Side chains at the interface of a minibinder and a TPM domain protein

The target is a TPM domain-containing protein from Thermaceae, and the sequence used here may be just one domain of it. Its binding site is mostly helical, with a few loop residues, and mixes nonpolar and charged side chains.

Target sequence: MLRPRLTVALLMGLSVALSASMDDPLSGRASPVHQEAPTLSEAEVTRLIATARSEVLLEMSVFDDRAIAEGYRVAVAERGAKGYILTRADTAEIGASYLPWASILSGTGARLLAYTRGDYVVVDRRVAVIREQRMGLPVYRLEENPKRVAALVRQFVEAYRVARPYSVEGLVRRAAQKYLR

The binder is a 72-residue miniprotein with three helices.

Starting sequence: MMEEKIKKLEEYMNELLEYQKLIKEAKKRGDKEGAEKLKKEFVGVMKSAFAHFFGNEELEEIFRKFIEEHFI

Structure prediction before any mutation:
Amino acid sequence: MLRPRLTVALLMGLSVALSASMDDPLSGRASPVHQEAPTLSEAEVTRLIATARSEVLLEMSVFDDRAIAEGYRVAVAERGAKGYILTRADTAEIGASYLPWASILSGTGARLLAYTRGDYVVVDRRVAVIREQRMGLPVYRLEENPKRVAALVRQFVEAYRVARPYSVEGLVRRAAQKYLR
Amino acid sequence: MMEEKIKKLEEYMNELLEYQKLIKEAKKRGDKEGAEKLKKEFVGVMKSAFAHFFGNEELEEIFRKFIEEHFI
Repeated sequence: MLRPRLTVALLMGLSVALSASMDDPLSGRASPVHQEAPTLSEAEVTRLIATARSEVLLEMSVFDDRAIAEGYRVAVAERGAKGYILTRADTAEIGASYLPWASILSGTGARLLAYTRGDYVVVDRRVAVIREQRMGLPVYRLEENPKRVAALVRQFVEAYRVARPYSVEGLVRRAAQKYLR
Repeated sequence: MMEEKIKKLEEYMNELLEYQKLIKEAKKRGDKEGAEKLKKEFVGVMKSAFAHFFGNEELEEIFRKFIEEHFI
């Protein structure tokens, strides 16, 4: 005989107890780390992306995030996953951008948009990391809901299909045009 | 060793600057074939540098600053 009622009661009881014991106050806002979706540290983001077996879908308005870039490098360069990158054209080659670094990895396709629609990485179409800004600092949220992950995949694929290819040769051409003293 | 890696990084940076100069000179004299060959070599050196230093945080930072100063 299944016990579905006990499962529900247990979850409700644990939530209340943890809220009361770990924090301050009061109403629906129990503590600063009380999140509906789990958050990840930078090290956890790197590790999660690095576990990709088949593909990494990466969209960022500015690809300047080392934790994401290192996970991407391991997944694609060391483990042979296919990588796909979308970023804004006007941020592709700013000094902090990892786009030139990542674009030369075998198995990477990089393309440019005028505007991006979010900052996220989808791993093997099963899980995503969503990067948000909170008080000027990055916060990484884990998304495991299959419907939400599938929506990110559809969003990525649609944008990637119409985006322009990125080539590091653009950087080379501009560098060749700059004068030397 | 880190000392050897820093020396290698300096070699890459100097080589990239030299190609930049050589490409400019080839274009100035109208040598389109020479300029295209040099551009291909420059791309190769740039890609090799990215591949060599990607994954080493300290060397990435040094190379990133170099790129920002000279190419962006």

All structures and binding effects described here come from a predictive model, not from experiments. Each design is made from the template, meaning the best sequence so far, and compared with it. The starting sequence is the first template.

1. Q: Binder Lys47 rests on target Ile104 and Val168, and binder Phe63 on target Trp101. What follows from mutating Lys47 to Tyr and Phe63 to Trp? A: The pair is expected to reduce affinity sharply and is not kept. No reliable bound structure emerges, so contacts cannot show which mutation is responsible.

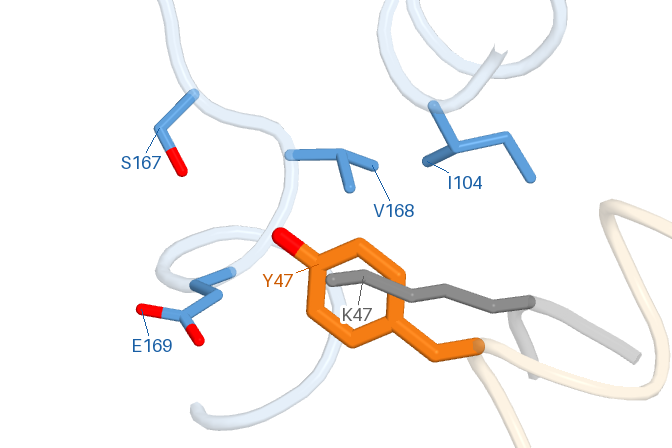
Lys47 to Tyr near target Ile104 and Val168, with the old side chain gray, the new one orange and target residues blue. These views use one predicted model apiece and draw its polar contacts as dashes; only those that persist from model to model count as bonds in the text.

2. Q: Binder Lys24 touches target Tyr179, while Phe54, in a binder loop, sits among target Ala69, Arg73, Tyr98, Trp101 and Leu105. How do Lys24 to Leu and Phe54 to Leu fare? A: They are expected to hurt badly, and the template stays. The binder cannot be placed with confidence. Leucine may fill the phenylalanine's site poorly, but neither mutation is tested alone.

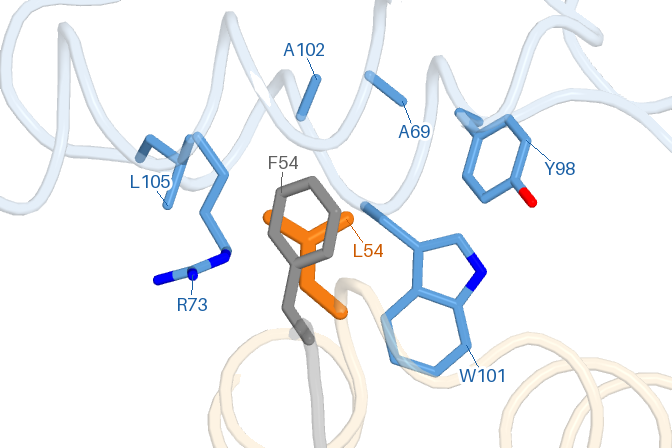
Phe54 to Leu among target Ala69, Arg73, Tyr98, Trp101 and Leu105.

3. Q: Phe71, at the end of binder helix 3, lies against target Ala175. What does Phe71 to Arg do? A: This mutation is expected to reduce affinity greatly and is dropped. The bound arrangement is uncertain, though a charged group plausibly suits this nonpolar spot poorly.

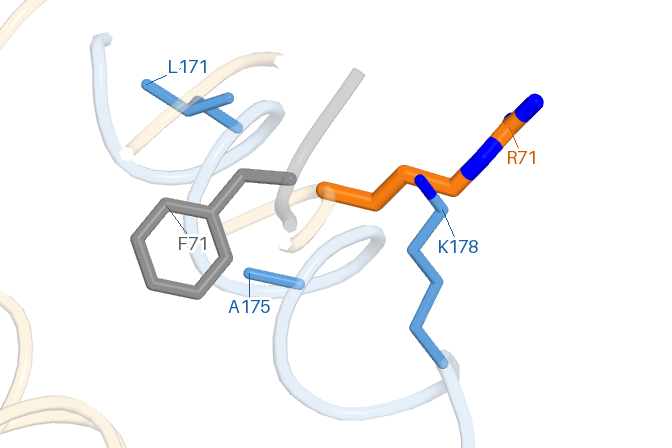
Phe71 to Arg, overlaid on the template's pose, near target Leu171, Ala175 and Lys178.

4. Q: Lys39, in binder helix 2, only grazes target Val172. What is the effect of Lys39 to Leu? A: It is expected to enhance affinity greatly, and this design becomes the template. Leu39 lies against target Arg173, which also gains a salt bridge to binder Glu36, and the backbone of binder Gly55 hydrogen-bonds to target Arg66. Removing a positive charge probably makes Arg173 easier to approach.

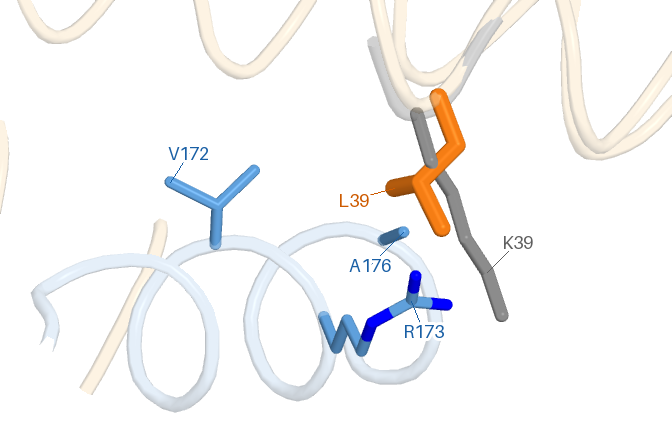
Lys39 to Leu beside target Val172, Arg173 and Ala176.

5. Q: Lys27, in binder helix 1, makes marginal contact with target Gln177. What comes of Lys27 to His? A: Affinity is expected to stay about the same, so the template is unchanged. His27 brushes target Gln177 and Tyr179, and binder Ile23 picks up Tyr179. These contacts apparently add little.

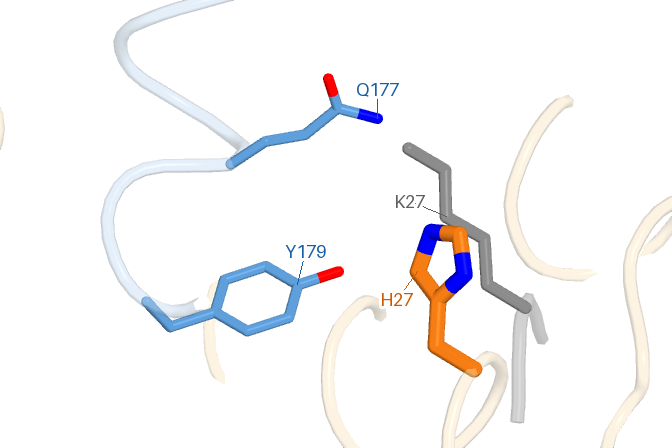
Lys27 to His near target Gln177 and Tyr179.

6. Q: Binder Lys47, in helix 2, leans on target Ile104. How does Lys47 to Leu compare? A: It is expected neither to help nor to hurt, and lysine stays. Leu47 meets target Leu10, Pro100, Trp101, Ile104 and Val168, but the binder sits differently, so these contacts are not simply additions to the old interface.

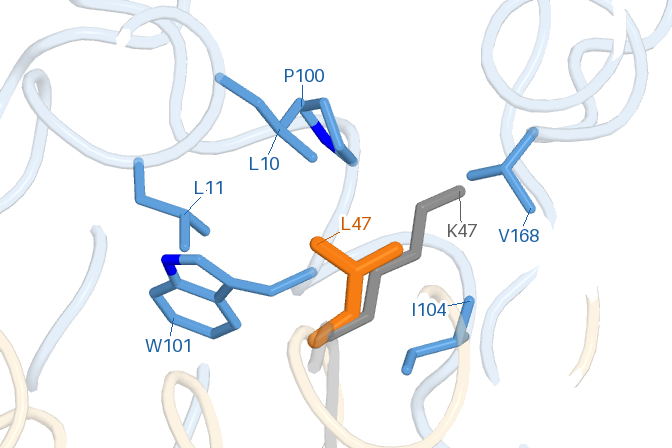
Lys47 to Leu, with the old binder overlaid on the new pose, near target Leu10, Trp101, Ile104 and Val168.

7. Q: Glu68, in binder helix 3, touches target loop residue Gly95. What happens with Glu68 to Leu? A: The mutation is expected to hurt and is set aside. Leu68 still touches Gly95, while binder Ile23 gains target Leu180 and binder Lys24 loses target Tyr179. The contacts offer no clear explanation, though a polar side chain may be better suited beside this loop.

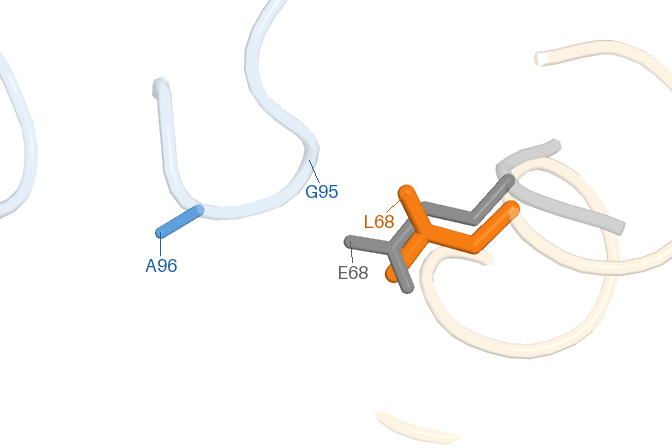
Glu68 to Leu beside target Gly95 and Ala96.

8. Q: Binder Lys27 scarcely reaches target Gln177, and Phe53, in binder helix 2, only skims target Trp101. What about Lys27 to His with Phe53 to Ala? A: Together they are expected to help, and both enter the template. His27 settles on target Leu180 and Ala53 on Trp101, although binder Gly55 loses its hydrogen bond. Since His27 alone changes little, the gain likely depends on Ala53, whose small side chain may let the helix sit closer.

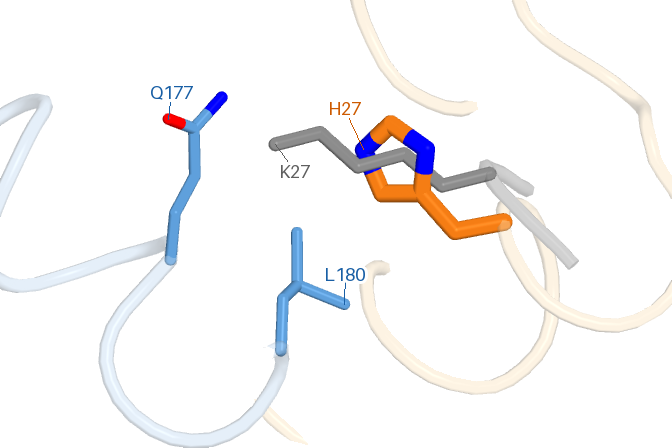
Lys27 to His near target Gln177 and Leu180.

9. Q: Binder Phe63 contacts target Trp101, and binder Phe71 contacts target Ala175. What results from Phe63 to Tyr and Phe71 to Trp? A: Little change in affinity is expected, and neither is kept. Both contacts persist, and binder Trp71 and Ile72 reach target Leu171, while binder Phe42 loses target Ala176. Gains and losses may cancel.

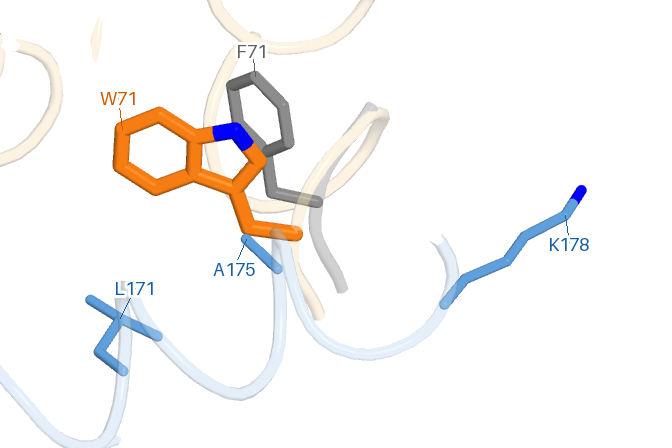
Phe71 to Trp near target Leu171, Ala175 and Lys178.

10. Q: Phe42, in binder helix 2, covers target Val172 and Ala176, while Ile67, in binder helix 3, has no consistent partner. How do Phe42 to Tyr and Ile67 to Tyr fare? A: This design is expected to enhance affinity and becomes the template. Tyr42 keeps Val172, and Tyr67 touches target Leu171 and hydrogen-bonds to the backbone of target Glu93. Binder Arg64 also gains a hydrogen bond to target Tyr98. Tyrosine's longer reach at position 67 may matter, but the two effects are not separated.

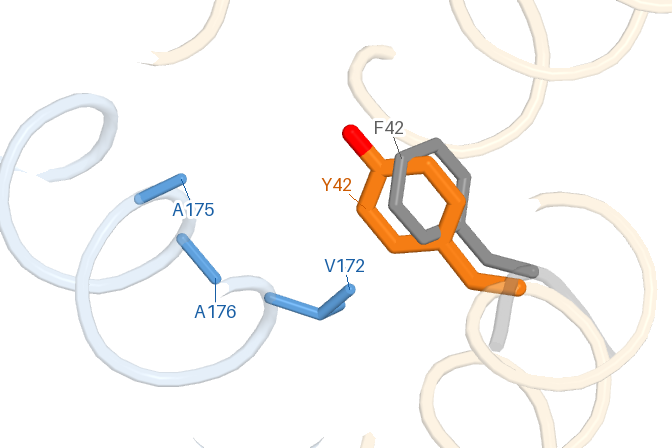
Phe42 to Tyr beside target Val172, Ala175 and Ala176.

11. Q: Binder Ala53 sits against target Trp101. What does Ala53 to Tyr do? A: It is expected to hurt severely, so alanine remains. Despite its size, Tyr53 hardly touches Trp101, and binder Lys24 loses target Tyr179. Phenylalanine here also makes little contact, suggesting that a ring cannot fit where a methyl group does.

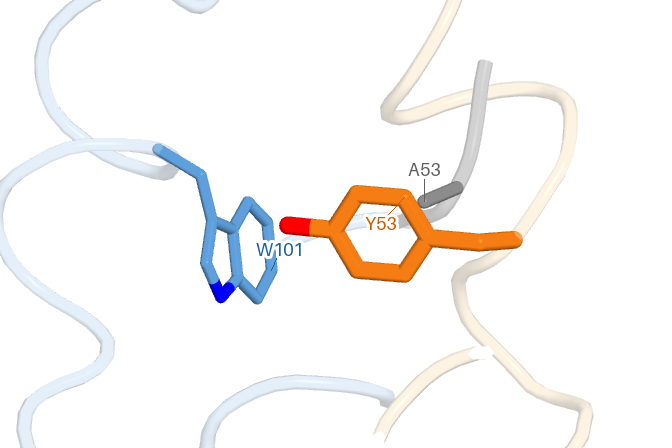
Ala53 to Tyr next to target Trp101.

12. Q: Binder Phe54 nestles among target Ala69, Arg73, Tyr98, Trp101 and Leu105. Glu60, in binder helix 3, lies near target Glu70, forms a salt bridge with target Arg66, hydrogen-bonds to Tyr98 and touches Trp101. What follows from Phe54 to Leu and Glu60 to Asp? A: The pair is expected to reduce affinity steeply and is discarded. Leu54 retains only Arg73 and Trp101, and Asp60 only the Tyr98 bond. Both replacements seem too small to span their sites, and either could drive the loss.

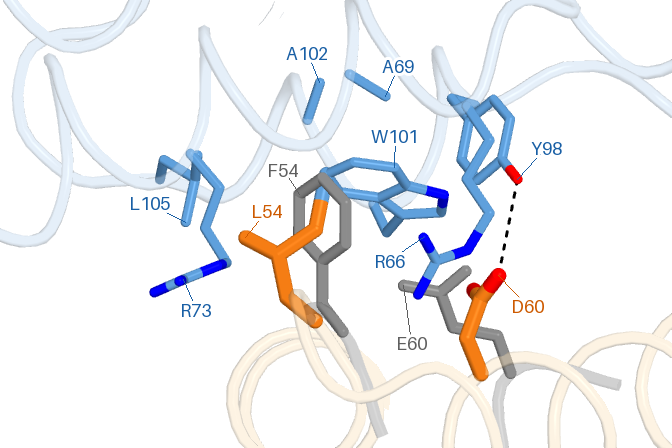
Phe54 to Leu and Glu60 to Asp near target Arg66, Arg73, Tyr98 and Trp101.

13. Q: Binder Phe71 rests on target Ala175. What is the effect of Phe71 to Ile? A: Isoleucine is expected to help and joins the template. It only grazes Ala175. Binder Ile23 gains target Leu180, and binder Tyr67 trades its bond to target Glu93 for contact with target Gly95. A smaller nonpolar residue may let the rest of the interface settle, and the Glu93 bond appears dispensable.

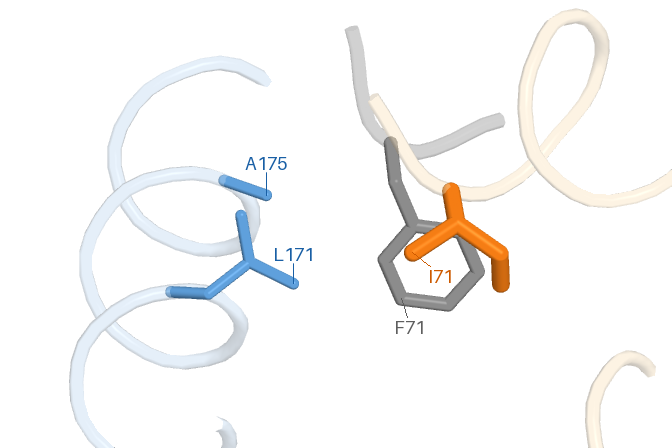
Phe71 to Ile near target Leu171 and Ala175.

14. Q: Binder Lys47 lies along target Ile104. How does Lys47 to Arg compare? A: The swap is expected to leave affinity much as it is, and the template stands. Arg47 keeps Ile104, while binder Leu39 gains target Val172 and binder Met46 gains target Val168. As with leucine, the side chain's carbon stem probably suffices here.

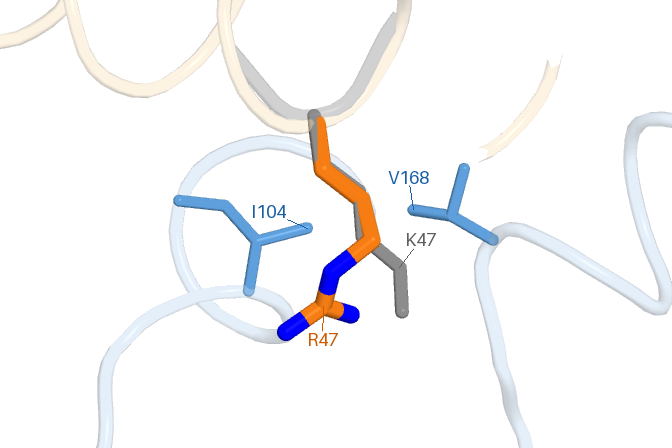
Lys47 to Arg beside target Ile104 and Val168.

15. Q: Binder Leu39 contacts target Arg173, and binder Phe54 occupies its site around target Tyr98 and Trp101. What comes of Leu39 to Tyr and Phe54 to Gln? A: They are expected to hurt greatly, and neither carries forward. Tyr39 touches target Val172 and Arg173 and hydrogen-bonds to the latter's backbone. Gln54 bonds to the Trp101 backbone but loses target Ala69, Tyr98 and Leu105, and binder Glu60 also loses Tyr98. New hydrogen bonds may not repay the lost packing, though neither mutation is isolated.

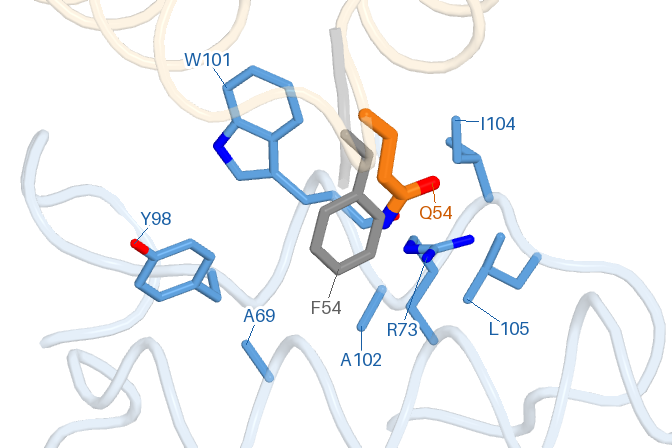
Phe54 to Gln among target Ala69, Arg73, Tyr98, Trp101 and Leu105.

16. Q: Ile23, in binder helix 1, meets target Leu180, and Phe63, in binder helix 3, meets target Trp101. What happens with Ile23 to Leu and Phe63 to Val? A: This design is expected to reduce affinity, leaving the template in place. Leu23 only brushes target Tyr179 and Leu180, while Val63 still touches Trp101. Looser packing at either position could be the cause.

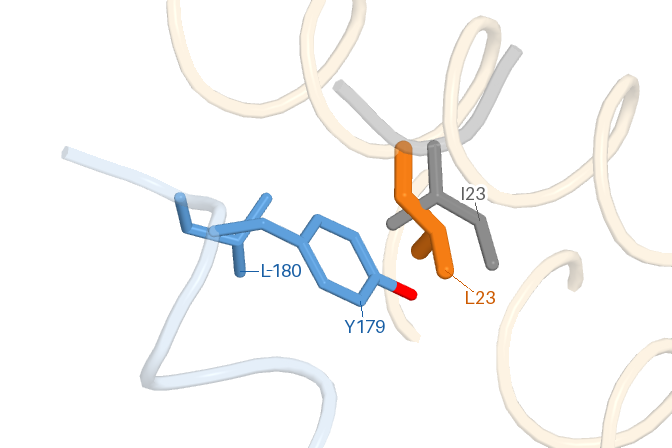
Ile23 to Leu near target Tyr179 and Leu180.

17. Q: In binder helix 2, Glu36 pairs with target Arg173 near the like-charged target Glu169, and Phe50 covers target Pro100, Trp101 and Ile104. What about Glu36 to Trp with Phe50 to Ile? A: The combination is expected to hurt markedly and is dropped. Trp36 lies on Arg173 and target Leu180 without the salt bridge, Ile50 misses Pro100, and binder Ala53 loses Trp101. A new salt bridge from binder Lys47 to target Glu169 apparently cannot compensate. Each mutation's share is unknown.

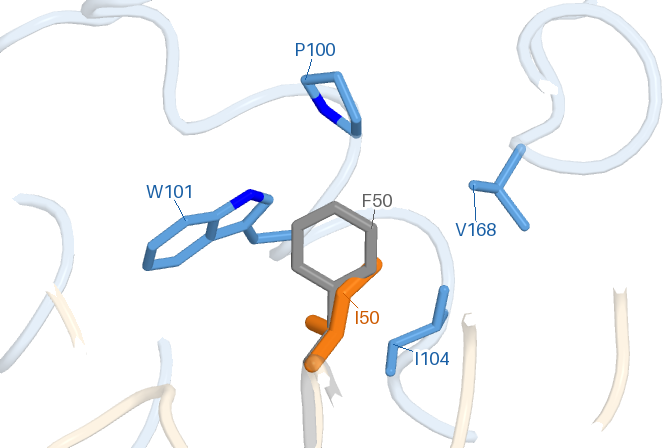
Phe50 to Ile beside target Pro100, Trp101 and Ile104.

18. Q: Binder Ile23 touches target Leu180, and Arg64, in binder helix 3, hydrogen-bonds to target Tyr98 and the backbone of target Gly95. How do Ile23 to Val and Arg64 to Trp fare? A: They are expected to reduce affinity greatly, so the template holds. Val23 keeps Leu180, and Trp64 spreads over target Gly95 through Tyr98 and Trp101 but makes neither hydrogen bond. Binder Leu39 also loses target Arg173. The missing bonds are a plausible cause, though Val23 may contribute.

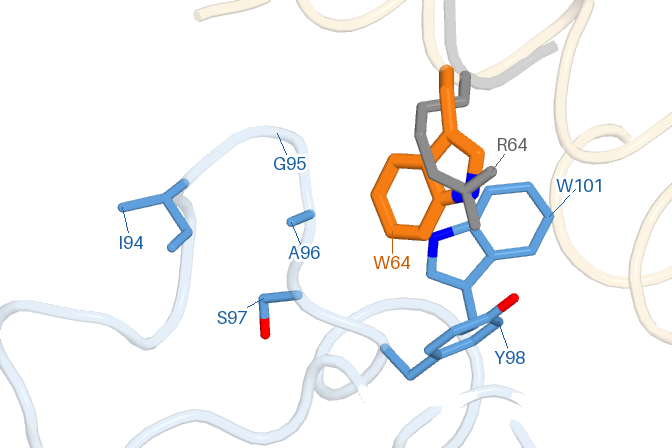
Arg64 to Trp near target Gly95, Ala96, Tyr98 and Trp101.

The best overall is design 13, which is expected to bind far more strongly than the start. It carries Lys27 to His, Lys39 to Leu, Phe42 to Tyr, Phe53 to Ala, Ile67 to Tyr and Phe71 to Ile.

Final sequence: MMEEKIKKLEEYMNELLEYQKLIKEAHKRGDKEGAEKLLKEYVGVMKSAFAHAFGNEELEEIFRKFYEEHII

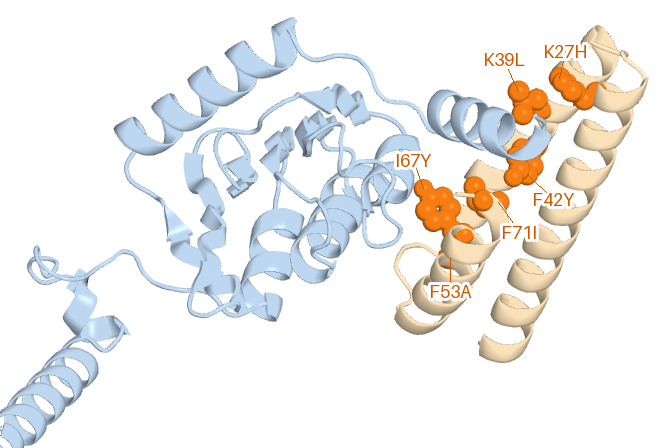
The whole final complex, with the target pale blue, the binder pale orange and side chains that differ from the start as orange spheres.

The predictions favor a binder built around target Trp101, with phenylalanines at binder positions 50, 54 and 63 and a small alanine at 53. Beside this core they favor long polar side chains: Glu60 for target Arg66 and Tyr98, Arg64 for target Gly95 and Tyr98, and Glu68 next to Gly95. Support for positions 50, 54, 60, 63 and 64 comes from contacts and paired mutations, so their individual weights remain uncertain.

Along the target helix running through Leu171 to Leu180, the favored binder offers Leu39 and Glu36 to target Arg173, tyrosines at 42 and 67 to target Val172 and Leu171, and Ile23 and His27 to target Leu180. Binder position 71 does best with a modest nonpolar residue, isoleucine, while 47 accepts lysine, arginine or leucine.

The predictions disfavor positive charge at binder positions 39 and 71, an aromatic ring at 53 and leucine at 68. They also disfavor designs that shrink the core phenylalanines or give up the polar contacts of Glu60 and Arg64, even when new contacts appear in exchange.